The target is a ribosomal protein L51/S25/CI-B8 domain protein from Oligohymenophorea: MSSWQKLIGTNLRELRFVFCQNSQRSLGLRNYIAKNYWNLKNQNPNFPLIVRECEEADPYIIARYQYGVEKKAFAANNNEAEIENIIKTLVEQSNKVNNQMQK

The starting binder is an antibody Fv, numbered sequentially along each chain: VH: EVQLVQSGAEVKKPGASVKVSCKASGYYFTLYAIHWVRQAPGQGLEWIGGINPYDGKAVYRRKFQGRVTMTADTSTSTVYMELSSLRSEDTAVYYCARLLFTGALGVWGQGTLVTVSS VL: DVQVTQSPSSLSASVGDRVTITCRSSQSIGKSNVKSYLSWYLHKPGKAPQLLIYEVSNRFSGVPDRFSGSGSGTDFTLTISSLQPEDFATYYCMQFYLLRITFGQGTKVEIK

The site centres on a largely helical stretch of the target, from R30 to N42. Here the nonpolar and aromatic side chains of I33, A34, Y37 and W38 lie among polar ones such as N31, K35 and K41. Target strands contribute F19, V51 and E53, and another helix supplies E80. All structures and binding effects described here are computed, and would need confirming by experiment.

In the first round, once heavy-chain Y32R is introduced in CDR-H1, the predicted interaction with the target weakens. The tyrosine lies against target E53 and hydrogen-bonds to it. Arginine might seem a natural partner for a glutamate, but the variant cannot be placed reliably, so its contacts offer no explanation. The starting design remains the current lead.

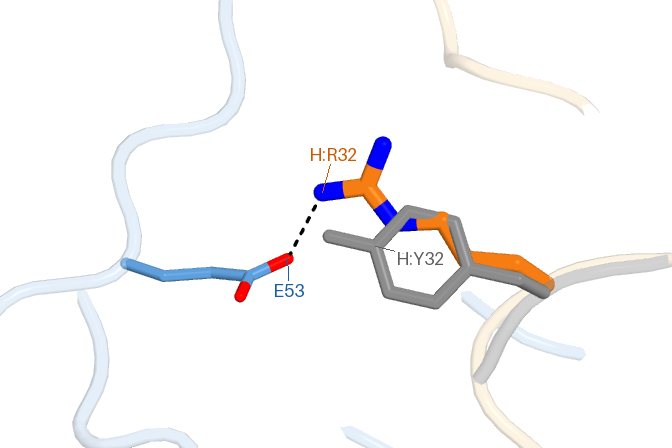
Heavy-chain Y32R is shown with target E53, with the old side chain gray, the new one orange and target residues blue. These views use one predicted model apiece and draw its polar contacts as dashes; the text goes by what most predictions agree on, which may be fewer bonds.

In the next round, light-chain L99V in CDR-L3 keeps predicted binding about steady. Leucine rests against target W38, whereas the shorter valine only grazes W38 and N42. Close packing from this position appears to be dispensable, and the current lead keeps its leucine.

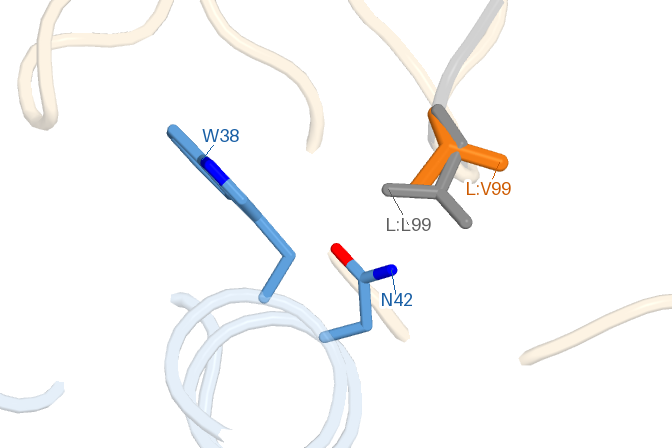
Light-chain L99V is shown with target W38 and N42.

With heavy-chain F101V in CDR-H3, modelled binding deteriorates sharply against the current lead. The phenylalanine bridges helical I33 and Y37 and strand residue V51 of the target. The valine variant has no dependable structure, but a small branched side chain probably cannot span this hydrophobic patch. Phenylalanine stays.

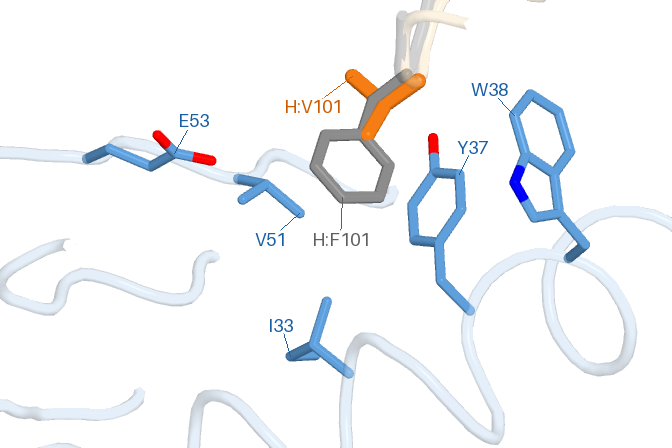
Heavy-chain F101V is shown with target I33, Y37, W38, V51 and E53.

Light-chain F96L, in CDR-L3, appears to improve binding in the predictions and is carried forward. Both side chains lie against target W38, and the new contacts arise elsewhere. Heavy-chain F101 now reaches W38, heavy-chain L31 meets target R30, and light-chain Y37 hydrogen-bonds to the target's own Y37. The smaller leucine may let the surrounding loops settle closer.

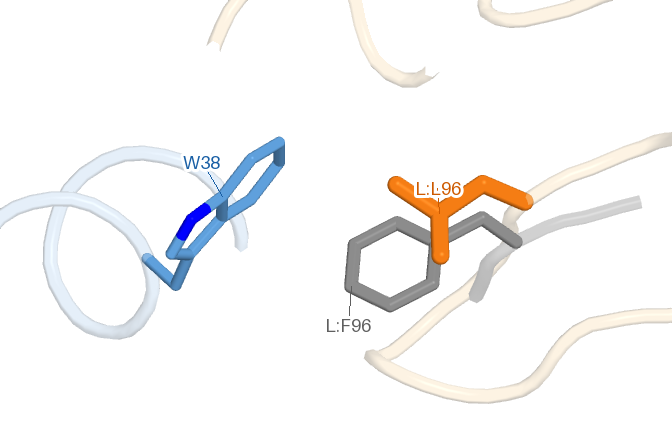
Light-chain F96L is shown with target W38.

The binder with heavy-chain A33Y in CDR-H1 is expected to bind more avidly than the current lead, and replaces it. Alanine makes no lasting contact, while tyrosine reaches target W38. Enclosing more of that large indole ring plausibly outweighs the accompanying loss of contact between heavy-chain L31 and target R30.

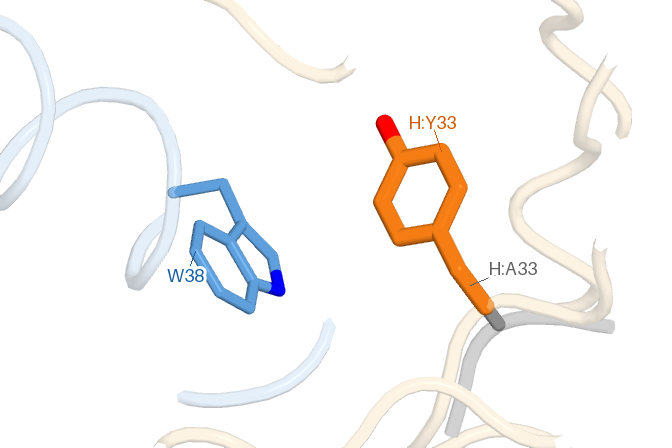
Heavy-chain A33Y is shown with target W38.

Once heavy-chain Y27W is introduced in CDR-H1, the predicted interaction persists essentially unaltered. Either ring only brushes Q21 in a target loop, so the larger aromatic seems to find nothing more to cover. The substitution is set aside.

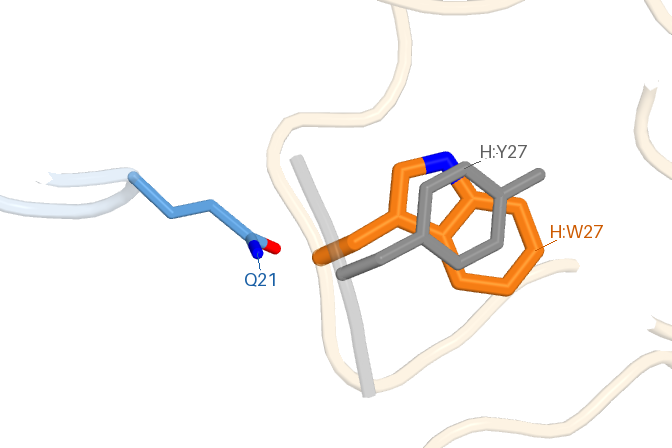
Heavy-chain Y27W is shown with target Q21.

In CDR-L1, light-chain S36N keeps computed binding about level. Serine skims target P45, and asparagine has no persistent partner. So marginal a contact probably contributes little, and the current lead is unchanged.

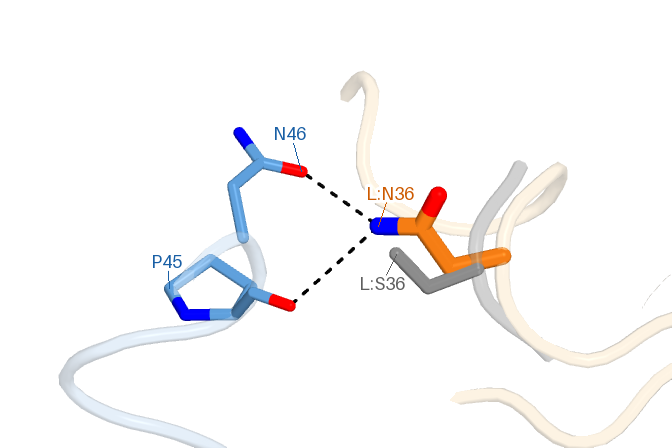
Light-chain S36N is shown with target P45 and N46.

With light-chain K31S, also in CDR-L1, predicted binding improves over the current lead, and the substitution is kept. Lysine has no stable contact, whereas serine sits against target N46, and light-chain V34 gains contacts with F47 and P48 in the same target loop. Heavy-chain L31 regains target R30, although the backbone of heavy-chain F101 loses a hydrogen bond to target Y37. Removing a long, charged side chain may allow CDR-L1 to approach the target loop.

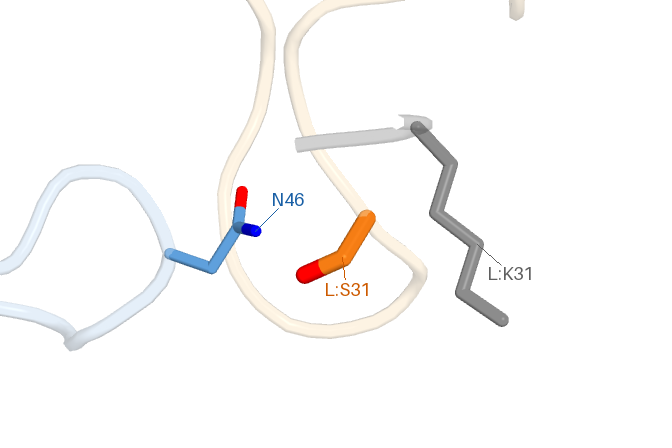
Light-chain K31S is shown with target N46, with the old binder superimposed on the new pose.

Heavy-chain G103Y, in CDR-H3, appears to have little effect on modelled binding. Glycine scarcely meets target W38, while tyrosine lies against W38 and K41 and hydrogen-bonds to target Y37. Light-chain N33 also gains contact with target N46, and light-chain Y37 bonds to the backbone of target P45. However, heavy-chain F101 leaves W38, and light-chain V34 parts from target N46 and F47. The gains and losses may cancel, and glycine is retained.

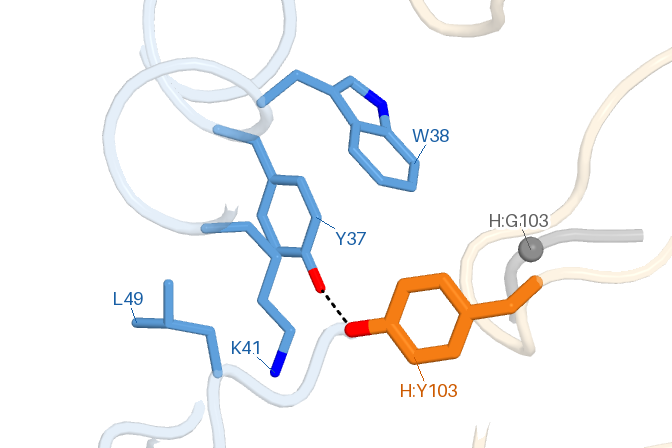
Heavy-chain G103Y is shown with target Y37, W38, K41 and L49.

The binder with heavy-chain Y54Q in CDR-H2 is predicted to bind less avidly than the current lead. Tyrosine lies along target N31, A34 and K35 and hydrogen-bonds to E80. Glutamine keeps A34 and K35 but loses N31 and E80, suggesting that it lacks both the breadth of the ring and the reach of its hydroxyl. Tyrosine stays.

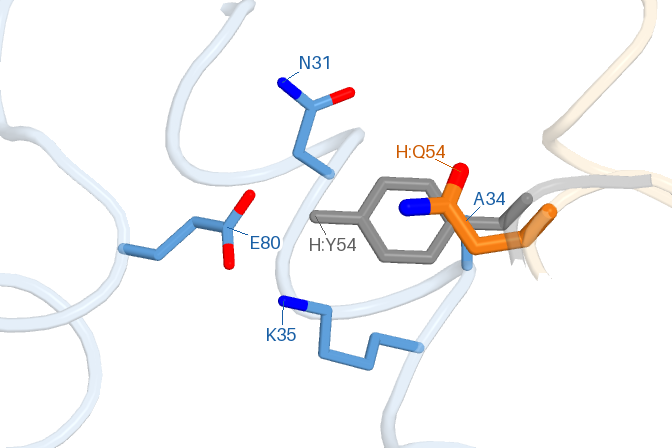
Heavy-chain Y54Q is shown with target N31, A34, K35 and E80.

Once heavy-chain Y54E is introduced, the computed interaction weakens greatly, and the substitution is dropped. Of the tyrosine's target partners, only K35 remains. Glutamate resembles glutamine in size, so the further penalty may come from placing a negative charge near target E80 or stripping water from it, despite the neighbouring lysine.

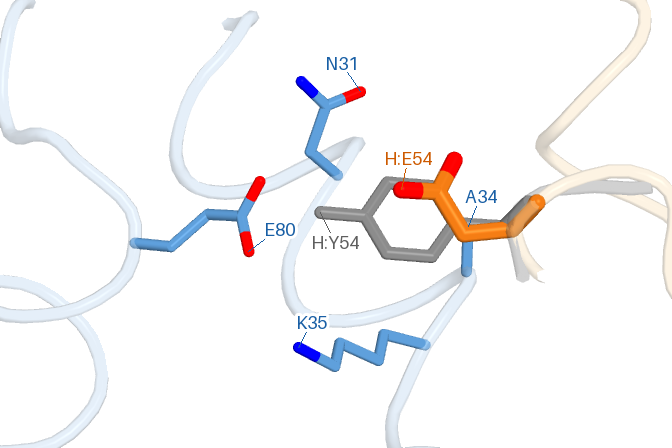
Heavy-chain Y54E is shown with target N31, A34, K35 and E80.

In the following round, heavy-chain G103L lowers predicted binding. Leucine presses against target W38 as glycine does not, light-chain N33 meets target P48, and light-chain Y37 hydrogen-bonds to target K41. In exchange, heavy-chain N52 loses its hydrogen bond to the backbone of target A34, while heavy-chain Y54 and F101 lose target N31 and W38, respectively. As with tyrosine, bulk here seems to displace existing contacts, this time at a net cost. Glycine remains.

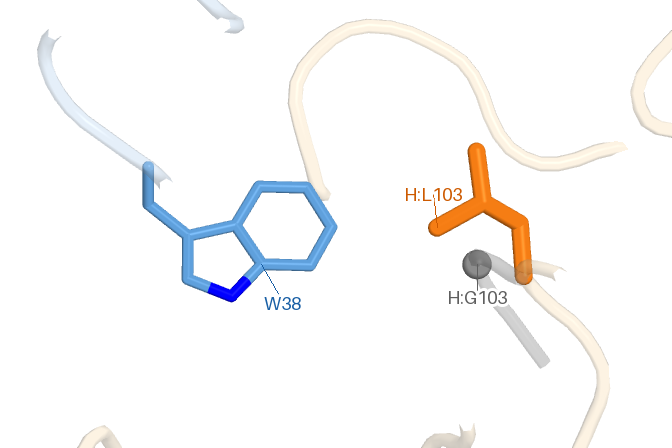
Heavy-chain G103L is shown with target W38.

With heavy-chain Y54D, modelled binding falls far below that of the current lead, which stands. Aspartate touches target A34 and K35 but gives up N31 and E80. Light-chain V34 also loses target F47 and P48, although the backbone of heavy-chain F101 recovers its bond to target Y37. The result echoes glutamate, suggesting that negative charge compounds the loss of the ring.

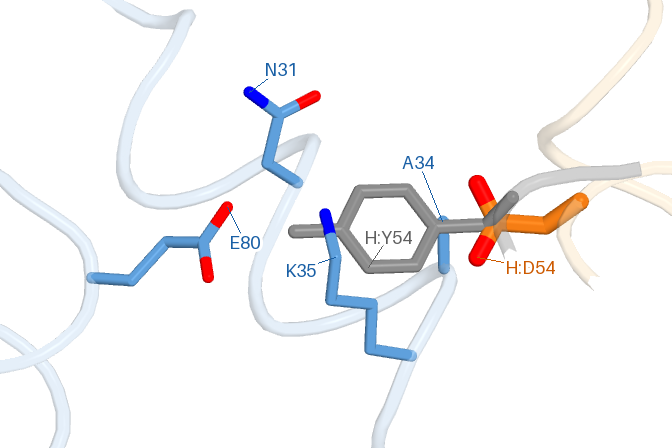
Heavy-chain Y54D is shown with target N31, A34, K35 and E80.

Light-chain L98Q, in CDR-L3, appears to leave predicted binding much as it is. Glutamine preserves leucine's contact with target N42 and adds a hydrogen bond to that residue's backbone. The bond may only repay the cost of taking the amide out of water, and the substitution is not adopted.

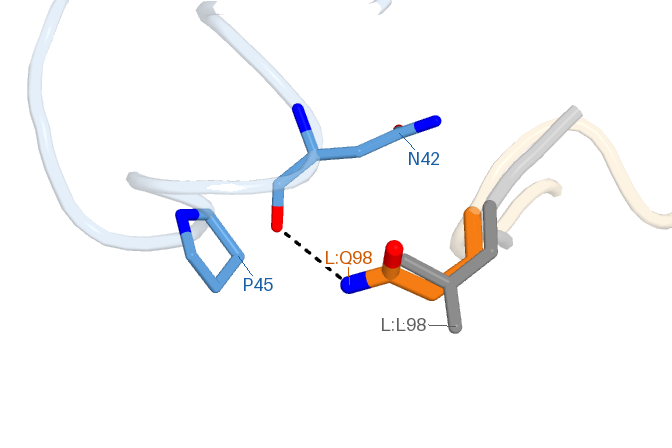
Light-chain L98Q is shown with target N42 and P45.

The binder with heavy-chain Y32N is expected to bind about as avidly as the current lead, which keeps its tyrosine. The hydrogen bond to target E53 disappears, and asparagine forms no lasting contact in its place. That bond therefore seems dispensable in this design. The earlier setback with arginine may reflect its length or charge, or the different design in which it is tested.

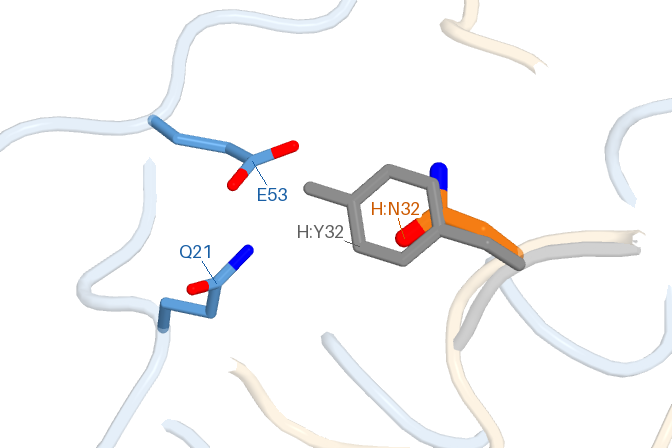
Heavy-chain Y32N is shown with target Q21 and E53.

Once heavy-chain L31S is introduced in CDR-H1, the predicted interaction persists at about the same strength. Leucine nestles among target F19, R30, I33 and A34, whereas serine only brushes R30 and A34. Compensation may come from heavy-chain Y28, which now lies against target N22 and hydrogen-bonds to its backbone, and from heavy-chain F101, which reaches target E53. Leucine is retained.

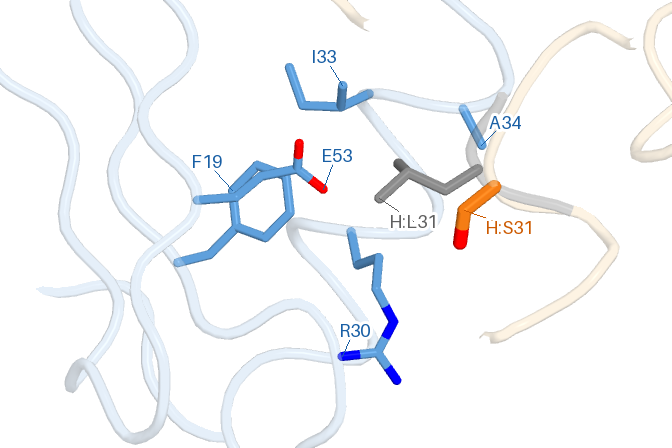
Heavy-chain L31S is shown with target F19, R30, I33, A34 and E53.

The best design overall combines light-chain F96L, heavy-chain A33Y and light-chain K31S. Its predicted binding is far better than that of the starting design, and its interface is modelled with confidence.

Its sequence is: VH: EVQLVQSGAEVKKPGASVKVSCKASGYYFTLYYIHWVRQAPGQGLEWIGGINPYDGKAVYRRKFQGRVTMTADTSTSTVYMELSSLRSEDTAVYYCARLLFTGALGVWGQGTLVTVSS VL: DVQVTQSPSSLSASVGDRVTITCRSSQSIGSSNVKSYLSWYLHKPGKAPQLLIYEVSNRFSGVPDRFSGSGSGTDFTLTISSLQPEDFATYYCMQLYLLRITFGQGTKVEIK

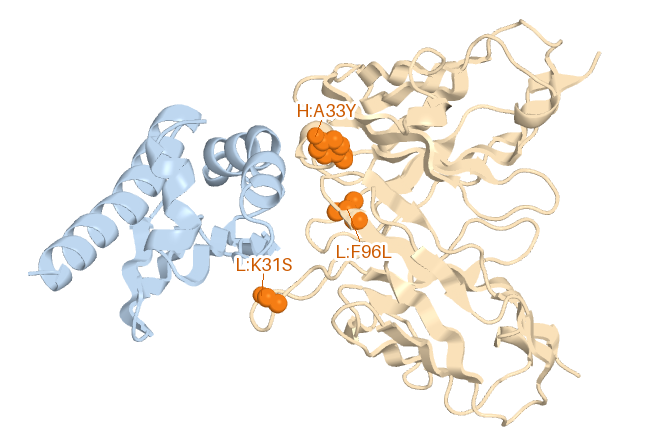
The whole final complex is shown with the target pale blue, the binder pale orange and the side chains that differ from the start as orange spheres.

Against this target, the predictions favor a binder that surrounds W38 with aromatic and aliphatic side chains, here heavy-chain Y33, L99 and F101 and light-chain Y37, L96 and L99. Fit seems to matter more than size, since tyrosine is preferred to alanine at heavy-chain 33 but leucine to phenylalanine at light-chain 96. The clearest predicted anchors are heavy-chain F101, whose ring covers target I33, Y37 and V51, and heavy-chain Y54, which lies along the target helix and bonds to E80. At light-chain 31, a small serine is favored over lysine, with CDR-L1 resting on the target loop from N46 to P48.

The predictions argue against valine at heavy-chain 101, glutamine and especially acidic residues at heavy-chain 54, arginine at heavy-chain 32, and leucine at heavy-chain 103, where glycine suffices. They tolerate the substitutions tried at heavy-chain 27 and 31 and light-chain 36, 98 and 99. Above all, they favor keeping the aromatic anchors and a snug fit around target W38 over adding bulk or hydrogen bonds for their own sake.